User: The target is the DUF2442 domain-containing protein from Cellvibrio sp. PSBB006, and the starting binder is an antibody Fv.
Target sequence: MPELSVKKAKHIKSHILDIEFSDGEHRLVDFAPFIFSVGHPDYERYKSESGFLTFKIEDGNLNWDDYTMIFPVEDLYSGKLAR
Starting heavy and light chains: VH: DVQLQESGPSLVKPSQTLSLTCSVTGDLITKGSWSWIRKFPGNRLEYMGYVNKYDSGFYNPSLKSRISITRDTSKNQYYLDLNSVTTEDTATYYCANRSLKYWGQGTLVTVSA VL: DIVLTQSPATLSVTPGNSVSLSCRASQSVRRLLHWYQQKSHESPRLLIKFASSLVSGIPSRFSGSGSGTDFTLSINSVETEDFGMYFCQQLYQFGPTFGGGTKLEIK

Co-folded model of the target and the binder:
């Protein structure tokens, strides 16, 4: 099967993105539970909406700050962002 | 075309501090995160850490008590300081961006009495 | 820490033949794995992103496959310029780690 990839991501509110995948499916993904619970210093800036919205779509995935924060595409698709 | 270049001493004595500079051209270090990596004799690579655009970062736990990575945005440079070196710190040291896409040429640092 | 084990440590090949290099992770990294090439006297060069995505400018004879814990870098019809070290690197666990490398050398 072709590998699943992120095509588009639209900010809905707060830390929620509407993500369109390569199969045409959309998922509403809430990043706040991960961001506010992980406790790592490098993720503190993503608690603000302005910091969170610095992501870019690169190589079929969401990328924050040169892979400082990145999620497996499968985890974005399922909505399970735990590590 | 981002380019990185390491500079600093090629020989450091045990117990001293190894200090290296990475000069970046083709982009501003103010916007990214910037890493140090080293390659030991025998070709083992070790990720040492990075400094981010907020002057904070990550340090490999095996080095945490000895390592500092800092930057000077006015010079477009960032730095590695590794304290209390031993002969086991002999390696080729590379600077690279956070995603490890752009690398410097590397500089061999030998730690020897 | 996630340990990446590369095999074989050294692979001797005659130019024109094809090879496969293995990288195994001690736990699943999904597809968050990169491959690098390092030729003598050069810095590492990114070849493959996310297990299978070929970097722009890298020859199509290079390919990557796998997910989870087992990954393969394949080189079809090895050329003399391909000899050197190959490393895998994971981005799943914070604080990336590298495999021990495979040396590709002329037979």
């Amino acid at each position: 099967m072709p590998e699943l990839s992120v095509k588009k991501a639209k900010h809905i509110k707060s830390h929620i993105l509407d993500i369109e995948f390569s199969d045409g499916e959309h998922r509403l993904v809430d990043f706040a539970p991960f961001i506010f619970s992980v406790g790592h210093p490098d993720y503190e800036r993503y608690k603000s909406e302005s910091g969170f919205l610095t992501f870019k779509i690169e190589d079929g995935n969401l990328n924050w700050d040169d892979y400082t924060m990145i999620f497996p595409v499968e985890d974005l698709y399922s909505g399970k962002l735990a590590r | 075309d981002v380019q990185l270049q390491e500079s600093g001493p090629s020989l450091v004595k045990p117990s001293q501090t190894l200090s290296l500079t990475c000069s970046v051209t083709g982009d501003l270090i103010t916007k990214g995160s910037w890493s140090w990596i080293r390659k030991f004799p025998g070709n083992r690579l070790e990720y040492m850490g990075y400094v981010n655009k907020y002057d904070s970062g990550f340090y490999n736990p095996s080095l945490k008590s000895r390592i500092s990575i800092t930057r000077d945005t006015s010079k477009n440079q960032y730095y590695l300081d590794l304290n209390s070196v031993t002969t086991e710190d002999t390696a080729t040291y590379y600077c690279a961006n956070r995603s490890l896409k752009y690398w410097g040429q590397g500089t061999l640092v030998t730690v020897s009495a | 820490d996630i340990v990446l084990t590369q095999s074989p440590a050294t692979l001797s090949v005659t130019p024109g033949n094809s090879v496969s290099l293995s990288c195994r992770a001690s736990q699943s990294v999904r597809r968050l794995l990169h491959w690098y090439q390092q030729k003598s006297h050069e810095s590492p060069r990114l070849l493959i992103k996310f297990a299978s995505s070929l970097v722009s400018g890298i020859p199509s004879r290079f390919s990557g496959s796998g997910s989870g814990t087992d990954f393969t870098l394949s080189i079809n019809s090895v050329e003399t310029e391909d000899f050197g070290m190959y490393f895998c690197q994971q981005l799943y666990q914070f604080g990336p780690t590298f495999g021990g490398g495979t040396k590709l050398e002329i037979k």
Structures and binding effects alike are computed here; they are plausible, but none has been measured. H: and L: mark the binder's chains, bare numbers belong to the target, and each chain is numbered straight through. How is the predicted favourability of binding affected by L:R30->H, in the first light-chain CDR?

Model: In the starting design, L:R30 lies against target P72 and forms a salt bridge with D75. With histidine there, the predicted favourability goes up, so this variant becomes the incumbent. L:H30 gives up the salt bridge but still covers P72, and it adds packing and a hydrogen bond to E74. Nearby, L:L32 now reaches I70 and L:F50 reaches N61, while H:Y50 loses its packing on D42 and L:S52 its hydrogen bond to E3. A likely reason is that a compact aromatic ring suits the proline while staying polar enough to bond with the acid beside it.

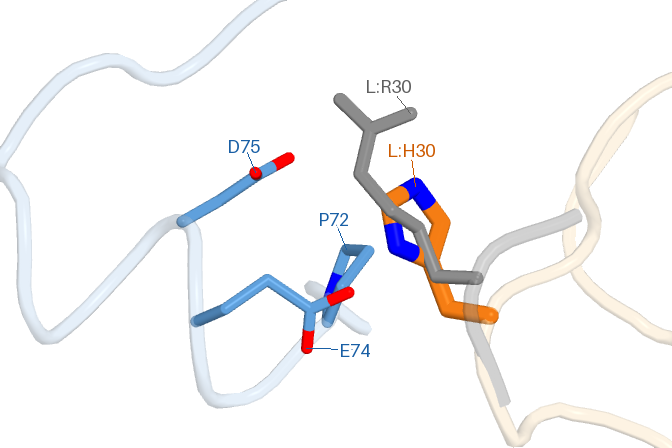
L:R30->H beside target residues P72, E74 and D75, with the old side chain in gray, the new one in orange and the target in blue. Only one of the repeated predictions is pictured each time, with dashes for its possible hydrogen bonds; some don't hold up in repeat predictions, and the text doesn't count them.

User: Now take H:N52->D/L:L32->M, one replacement in the second heavy-chain CDR and one in the first light-chain CDR. Is binding preserved, improved or reduced?

Model: H:N52 makes only slight contact with R45, whereas L:L32 sits on I70 and P72. Binding is predicted to be reduced, and the incumbent stays. H:D52 does gain a salt bridge with R45, but it also brings a negative charge close to D42. L:M32 keeps both of leucine's contacts and adds F71. Repulsion between the two aspartates may be part of the cost, though the pair doesn't show which replacement does the harm.

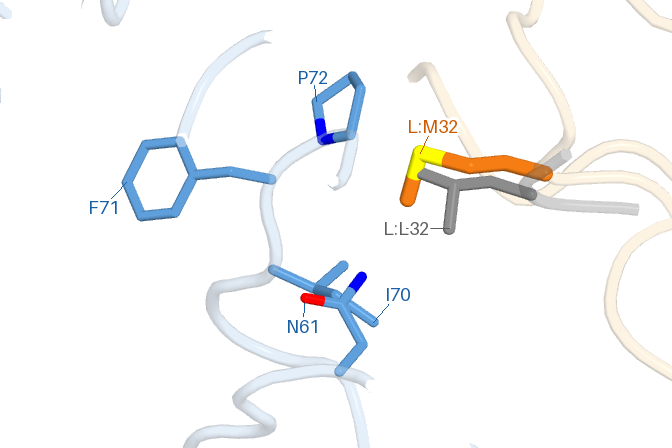
L:L32->M beside target residues N61, I70, F71 and P72.

User: What is the expected affinity change for the H:S56->Y/L:H34->M variant?

Model: H:S56, in the second heavy-chain CDR, hydrogen-bonds to R45. L:H34, in the first light-chain CDR, only grazes Y67. None to speak of is expected, so the incumbent is kept. H:Y56 finds no lasting contact with the target, while L:M34 packs against Y67. The lost polar contact and the gained hydrophobic one may offset each other.

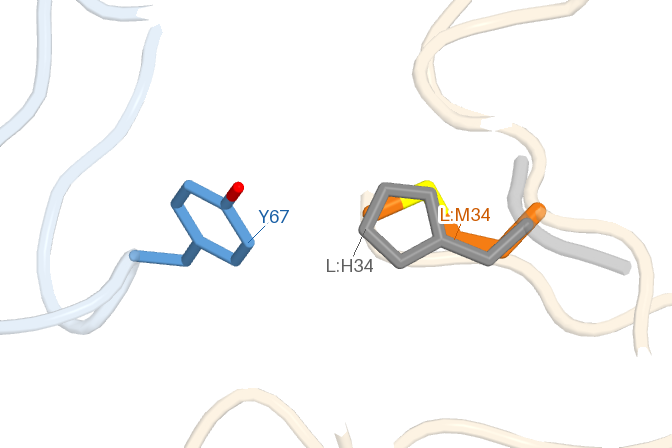
L:H34->M beside target residue Y67.

User: In the third light-chain CDR, how does L:Y92->W affect the modelled favourability of binding?

Model: L:Y92 rests on P72 and R83, and its backbone hydrogen-bonds to R83. The modelled favourability goes down, and the incumbent is unchanged. L:W92 still packs on both residues, but the backbone hydrogen bond is gone, and L:F50 no longer packs on N61. H:Y50 regains its packing on D42, which evidently isn't enough. Tryptophan's extra bulk may be displacing the backbone from R83.

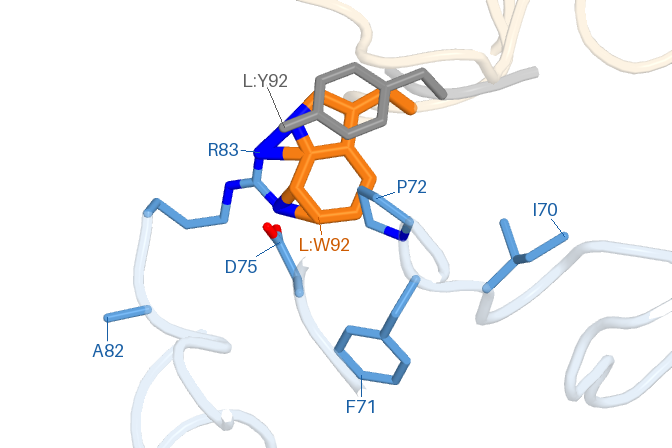
L:Y92->W beside target residues P72, A82 and R83, with I70, F71 and D75 nearby.

User: Next is H:Y54->E/L:H30->Y. Is binding preserved, improved or reduced?

Model: H:Y54, in the second heavy-chain CDR, packs on R45. L:H30 packs on P72 and E74 and hydrogen-bonds to E74. The prediction is reduced binding, so neither replacement is carried forward. H:E54 forms a salt bridge with R45 in place of the aromatic packing. L:Y30 still covers P72 and E74 but without the hydrogen bond, and L:L91 loses its packing on Y67. The new salt bridge apparently doesn't repay what is lost, but the two changes can't be told apart here.

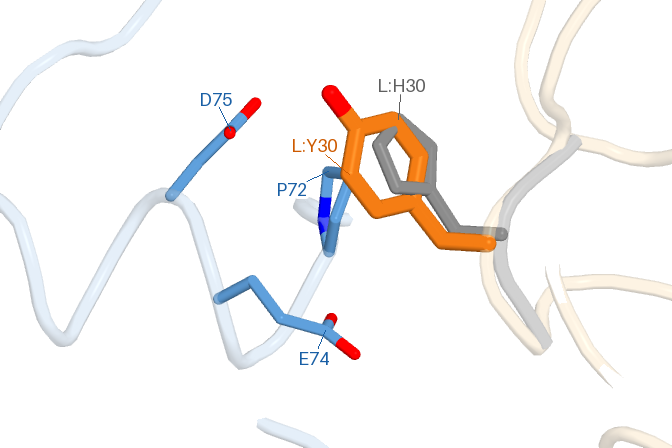
L:H30->Y beside target residues P72, E74 and D75.

User: What affinity change is expected for H:N52->F/L:F50->V, with both positions in second CDRs?

Model: H:N52 has its slight contact with R45. L:F50 is broadly buried against D59, N61, Y67 and I70. None to speak of is expected, and the incumbent stands. H:F52 now packs on R45, where H:Y54 no longer does, and L:V50 keeps only D59 and Y67. The third heavy-chain CDR rearranges too: H:R98 exchanges packing on D66 for a salt bridge with D42, and H:S99 exchanges packing on Y67 for a hydrogen bond to D66. The added aromatic ring on one side may make up for the smaller side chain on the other.

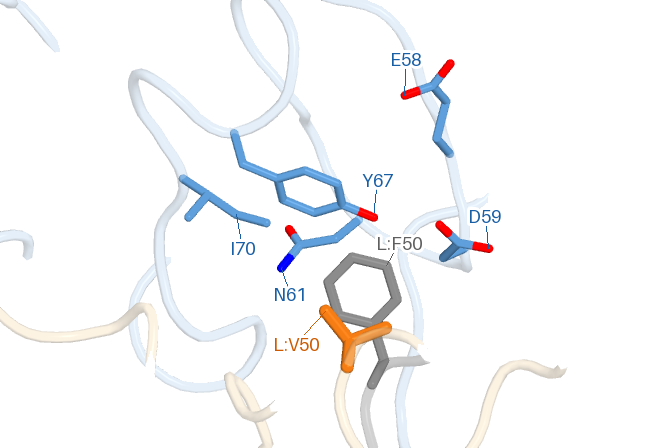
L:F50->V beside target residues E58, D59, N61, Y67 and I70.

User: How is the predicted favourability affected by H:Y54->N/L:L32->I?

Model: The tyrosine packs on R45, and the leucine on I70 and P72. Predicted favourability goes down, so the incumbent remains. H:N54 has no steady contact with the target, and L:I32 keeps P72 but loses I70. L:F50 also leaves N61, and the backbone of L:Y92 loses its hydrogen bond to R83. New contacts appear, with H:N52 hydrogen-bonding to D42 and H:N97 to D66, yet they don't rescue the variant. Less packing at both positions is a plausible cause.

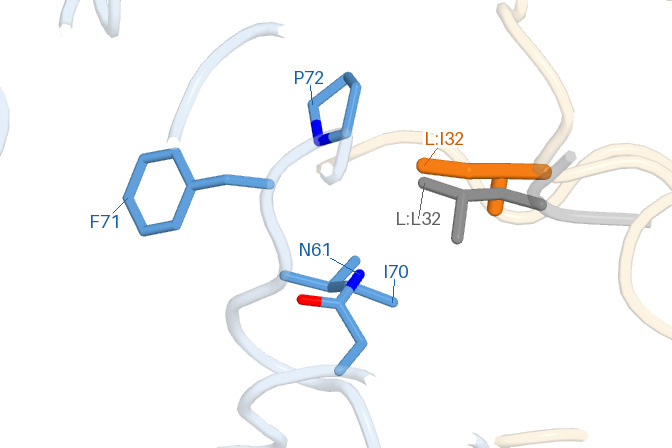
L:L32->I beside target residues N61, I70, F71 and P72.

User: Is binding preserved, improved or reduced following H:Y50->R/L:L32->S?

Model: H:Y50, in the second heavy-chain CDR, hydrogen-bonds to D42, and L:L32 covers I70 and P72. Binding is predicted to be greatly reduced, and the incumbent stays. The model no longer settles on a credible placement of the binder, so there are no new contacts to interpret. Small, polar serine is a poor substitute for leucine against I70 and P72, which may contribute, but this pair alone can't apportion the loss.

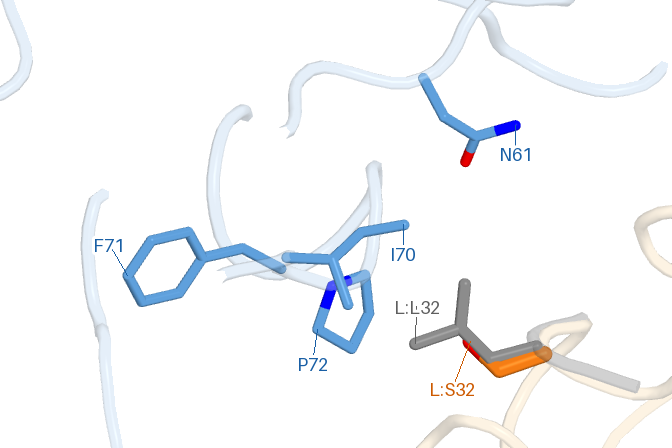
L:L32->S, laid onto the earlier design's pose, beside target residues N61, I70, F71 and P72.

User: What is the expected affinity change for H:S99->K/L:F94->P, which alters the third CDR of each chain?

Model: H:S99 packs on Y67, and L:F94 on H40 and Y43. An increase is expected, and both replacements enter the incumbent. H:K99 keeps Y67, adds packing on D66 and forms salt bridges with E58 and D66. L:P94 holds the same two contacts as the phenylalanine did, and the side chain of L:Y92 gains a hydrogen bond to the backbone of A82. A positive charge placed among acidic residues is the likeliest source of the gain, though the proline may also help.

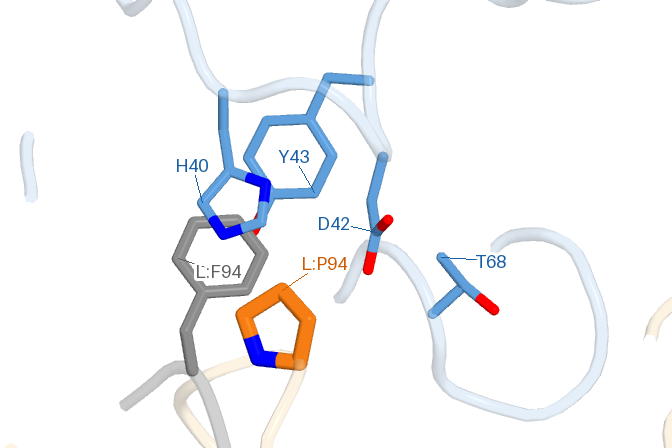
L:F94->P beside target residues H40, D42, Y43 and T68.

User: With that incumbent, how does H:Y54->L/L:L32->T affect the computed favourability?

Model: H:Y54 still packs on R45, and L:L32 on I70 and P72. The computed favourability goes down, and by a large margin, so the incumbent is untouched. Once again the model finds no reliable placement, which leaves no contacts to compare. Threonine is smaller and more polar than leucine, which may weaken the hydrophobic contact, while the leucine at H:54 lacks tyrosine's aromatic ring. The shares of the two can't be separated.

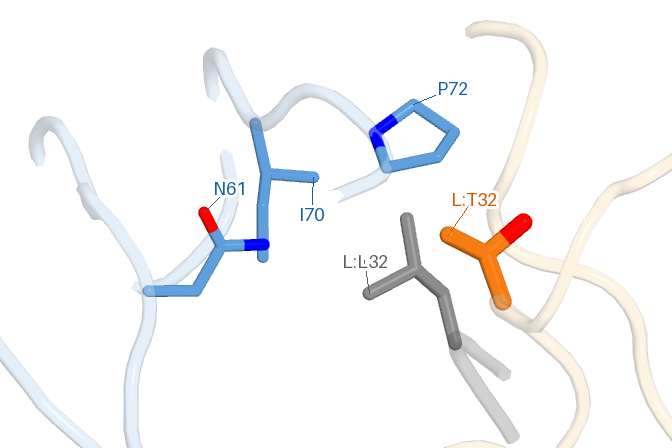
L:L32->T beside target residues N61, I70 and P72.

User: Try H:Y50->R by itself. Is binding preserved, improved or reduced?

Model: The tyrosine hydrogen-bonds to D42. Binding is predicted to be reduced, and the incumbent holds. H:R50 forms a salt bridge with D42, and the side chain of H:R98 gains a hydrogen bond to the backbone of Y67, but L:Y92 loses its bond to the backbone of A82. So the replacement is unfavourable on its own, even with opposite charges paired. The contacts don't clearly explain why; arginine may simply fit less well here than tyrosine.

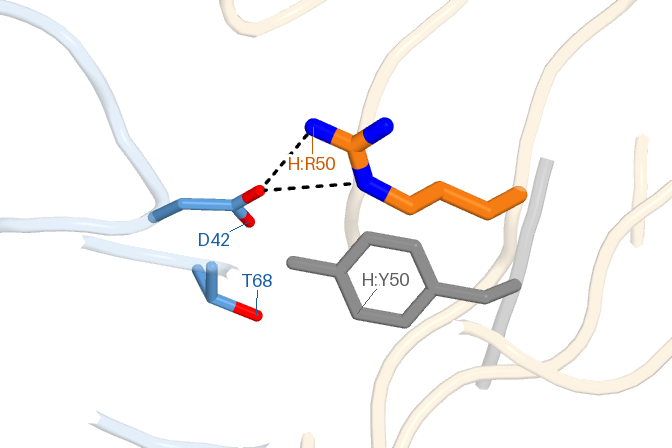
H:Y50->R beside target residues D42 and T68.

User: What affinity change is expected for H:K99->S/L:H30->Y?

Model: H:K99 bridges to E58 and D66 and packs on D66 and Y67. L:H30 packs on P72 in this incumbent. A large decrease is expected, so the lysine and histidine both stay. H:S99 still touches D66 and Y67 but has no salt bridges, and L:Y30 still packs on P72. Losing the positive charge beside two acids is the most visible change and a likely cause, although the tyrosine's share is unknown.

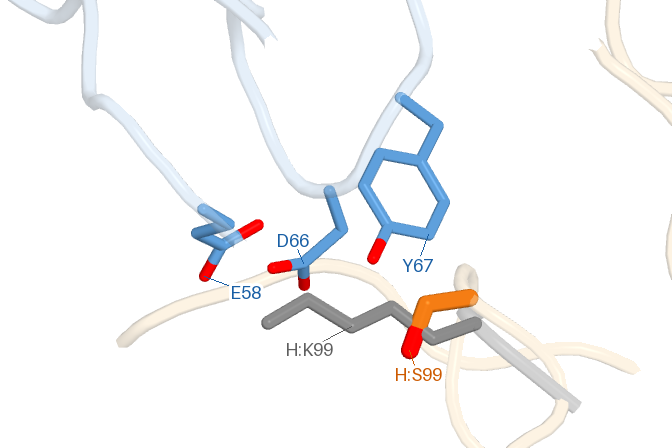
H:K99->S beside target residues E58, D66 and Y67.

User: How is the predicted favourability affected by H:Y50->F/L:L91->Q?

Model: H:Y50 hydrogen-bonds to D42, and L:L91, in the third light-chain CDR, packs on Y67. Predicted favourability goes down, and the incumbent is retained. H:F50 only skims D42 and T68, while L:Q91 still packs on Y67. Phenylalanine lacks the hydroxyl group that lets tyrosine form hydrogen bonds, which may explain some of the loss; the more polar glutamine may matter as well.

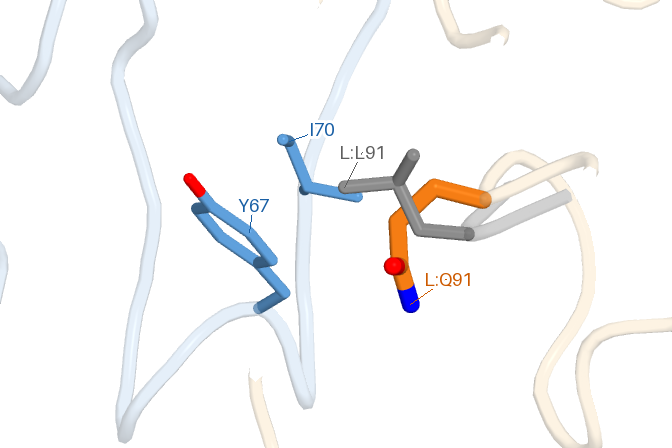
L:L91->Q beside target residues Y67 and I70.

User: Two heavy-chain replacements come together in H:S33->P/H:D55->G, in the first and second CDRs. Is binding preserved, improved or reduced?

Model: H:S33 scarcely meets D66, and H:D55 has no steady contact. Binding is predicted to be improved, and this variant becomes the incumbent. H:P33 packs on D65 and D66, while H:G55 still touches nothing. H:K53 gains a salt bridge with D65 and H:F58 packs on P41, though L:Y92 loses its bond to the backbone of A82. Removing a negative charge from a binder that faces several acids may help, as may the proline's new packing; the pair leaves their shares open.

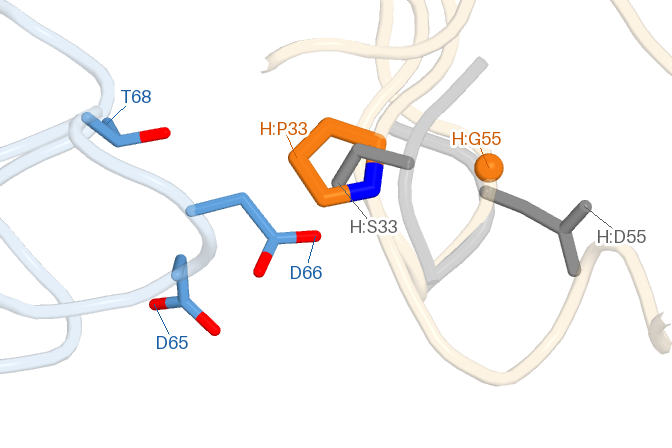
H:S33->P/H:D55->G beside target residues D65, D66 and T68.

User: And the expected affinity change for L:R31->K/L:S52->T?

Model: L:R31, in the first light-chain CDR, packs on E3, and its side chain hydrogen-bonds to the backbone of L4. L:S52, in the second, barely meets E3. None to speak of is expected, so the incumbent isn't replaced. L:K31 packs on E3 and forms a salt bridge with it, and L:T52 hydrogen-bonds to E3. Lysine keeps arginine's positive charge, which may be why the exchange is tolerated.

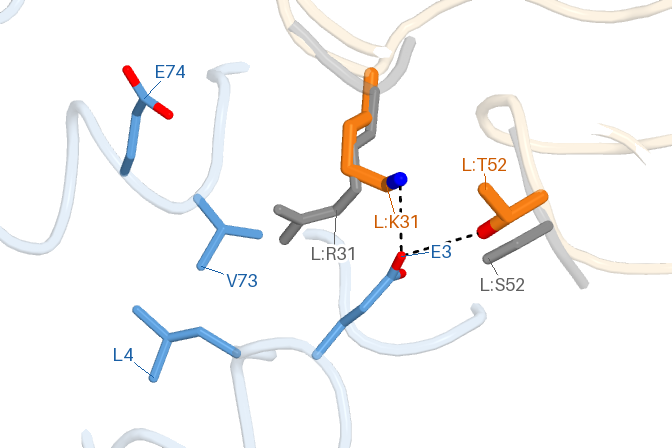
L:R31->K/L:S52->T beside target residues E3, L4, V73 and E74.

User: Which design is the overall best, then?

Model: It is the incumbent carrying L:R30->H, H:S99->K, L:F94->P, H:S33->P and H:D55->G. Its binding is predicted to be far better than the starting design's.
Final heavy and light chains: VH: DVQLQESGPSLVKPSQTLSLTCSVTGDLITKGPWSWIRKFPGNRLEYMGYVNKYGSGFYNPSLKSRISITRDTSKNQYYLDLNSVTTEDTATYYCANRKLKYWGQGTLVTVSA VL: DIVLTQSPATLSVTPGNSVSLSCRASQSVHRLLHWYQQKSHESPRLLIKFASSLVSGIPSRFSGSGSGTDFTLSINSVETEDFGMYFCQQLYQPGPTFGGGTKLEIK

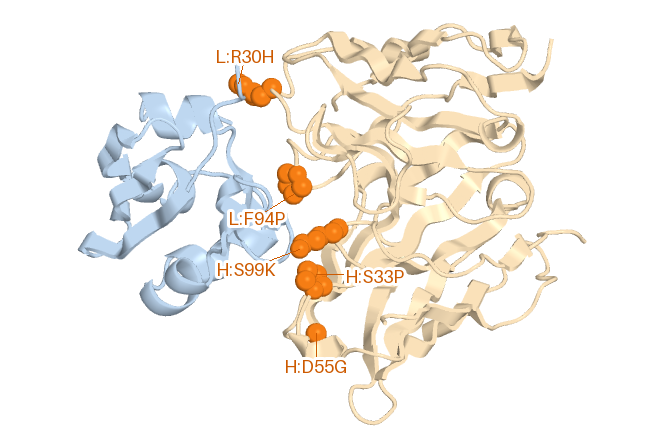
The whole final complex, with the target in pale blue, the binder in pale orange and the side chains that differ from the start as orange spheres.

User: What does this target want from a binder?

Model: The predictions favor a heavy chain that answers the target's acids with positive charge. Lysine at H:99 meets E58 and D66, and H:K53 meets D65. Charge alone isn't enough, though: H:50 favors tyrosine, which bonds to D42, over arginine, and probably over phenylalanine. H:54 also appears to want tyrosine against R45, since glutamate, asparagine and leucine all appear in weaker variants, each alongside a light-chain change.

On the light chain, L:32 seems to need leucine against I70 and P72. Methionine and isoleucine accompany losses, and serine and threonine accompany much larger ones, always in pairs. L:30 favors histidine over arginine, and tyrosine there appears only in weaker pairs. L:92 favors tyrosine over tryptophan.

Other positions look more forgiving: the paired changes at H:56 and L:34, at H:52 and L:50, and at L:31 and L:52 leave predicted binding about level, though offsetting effects could hide in any of them. What to avoid is small polar side chains at L:32, loss of the lysine at H:99 and, more tentatively, added negative charge near D42, D65 and D66.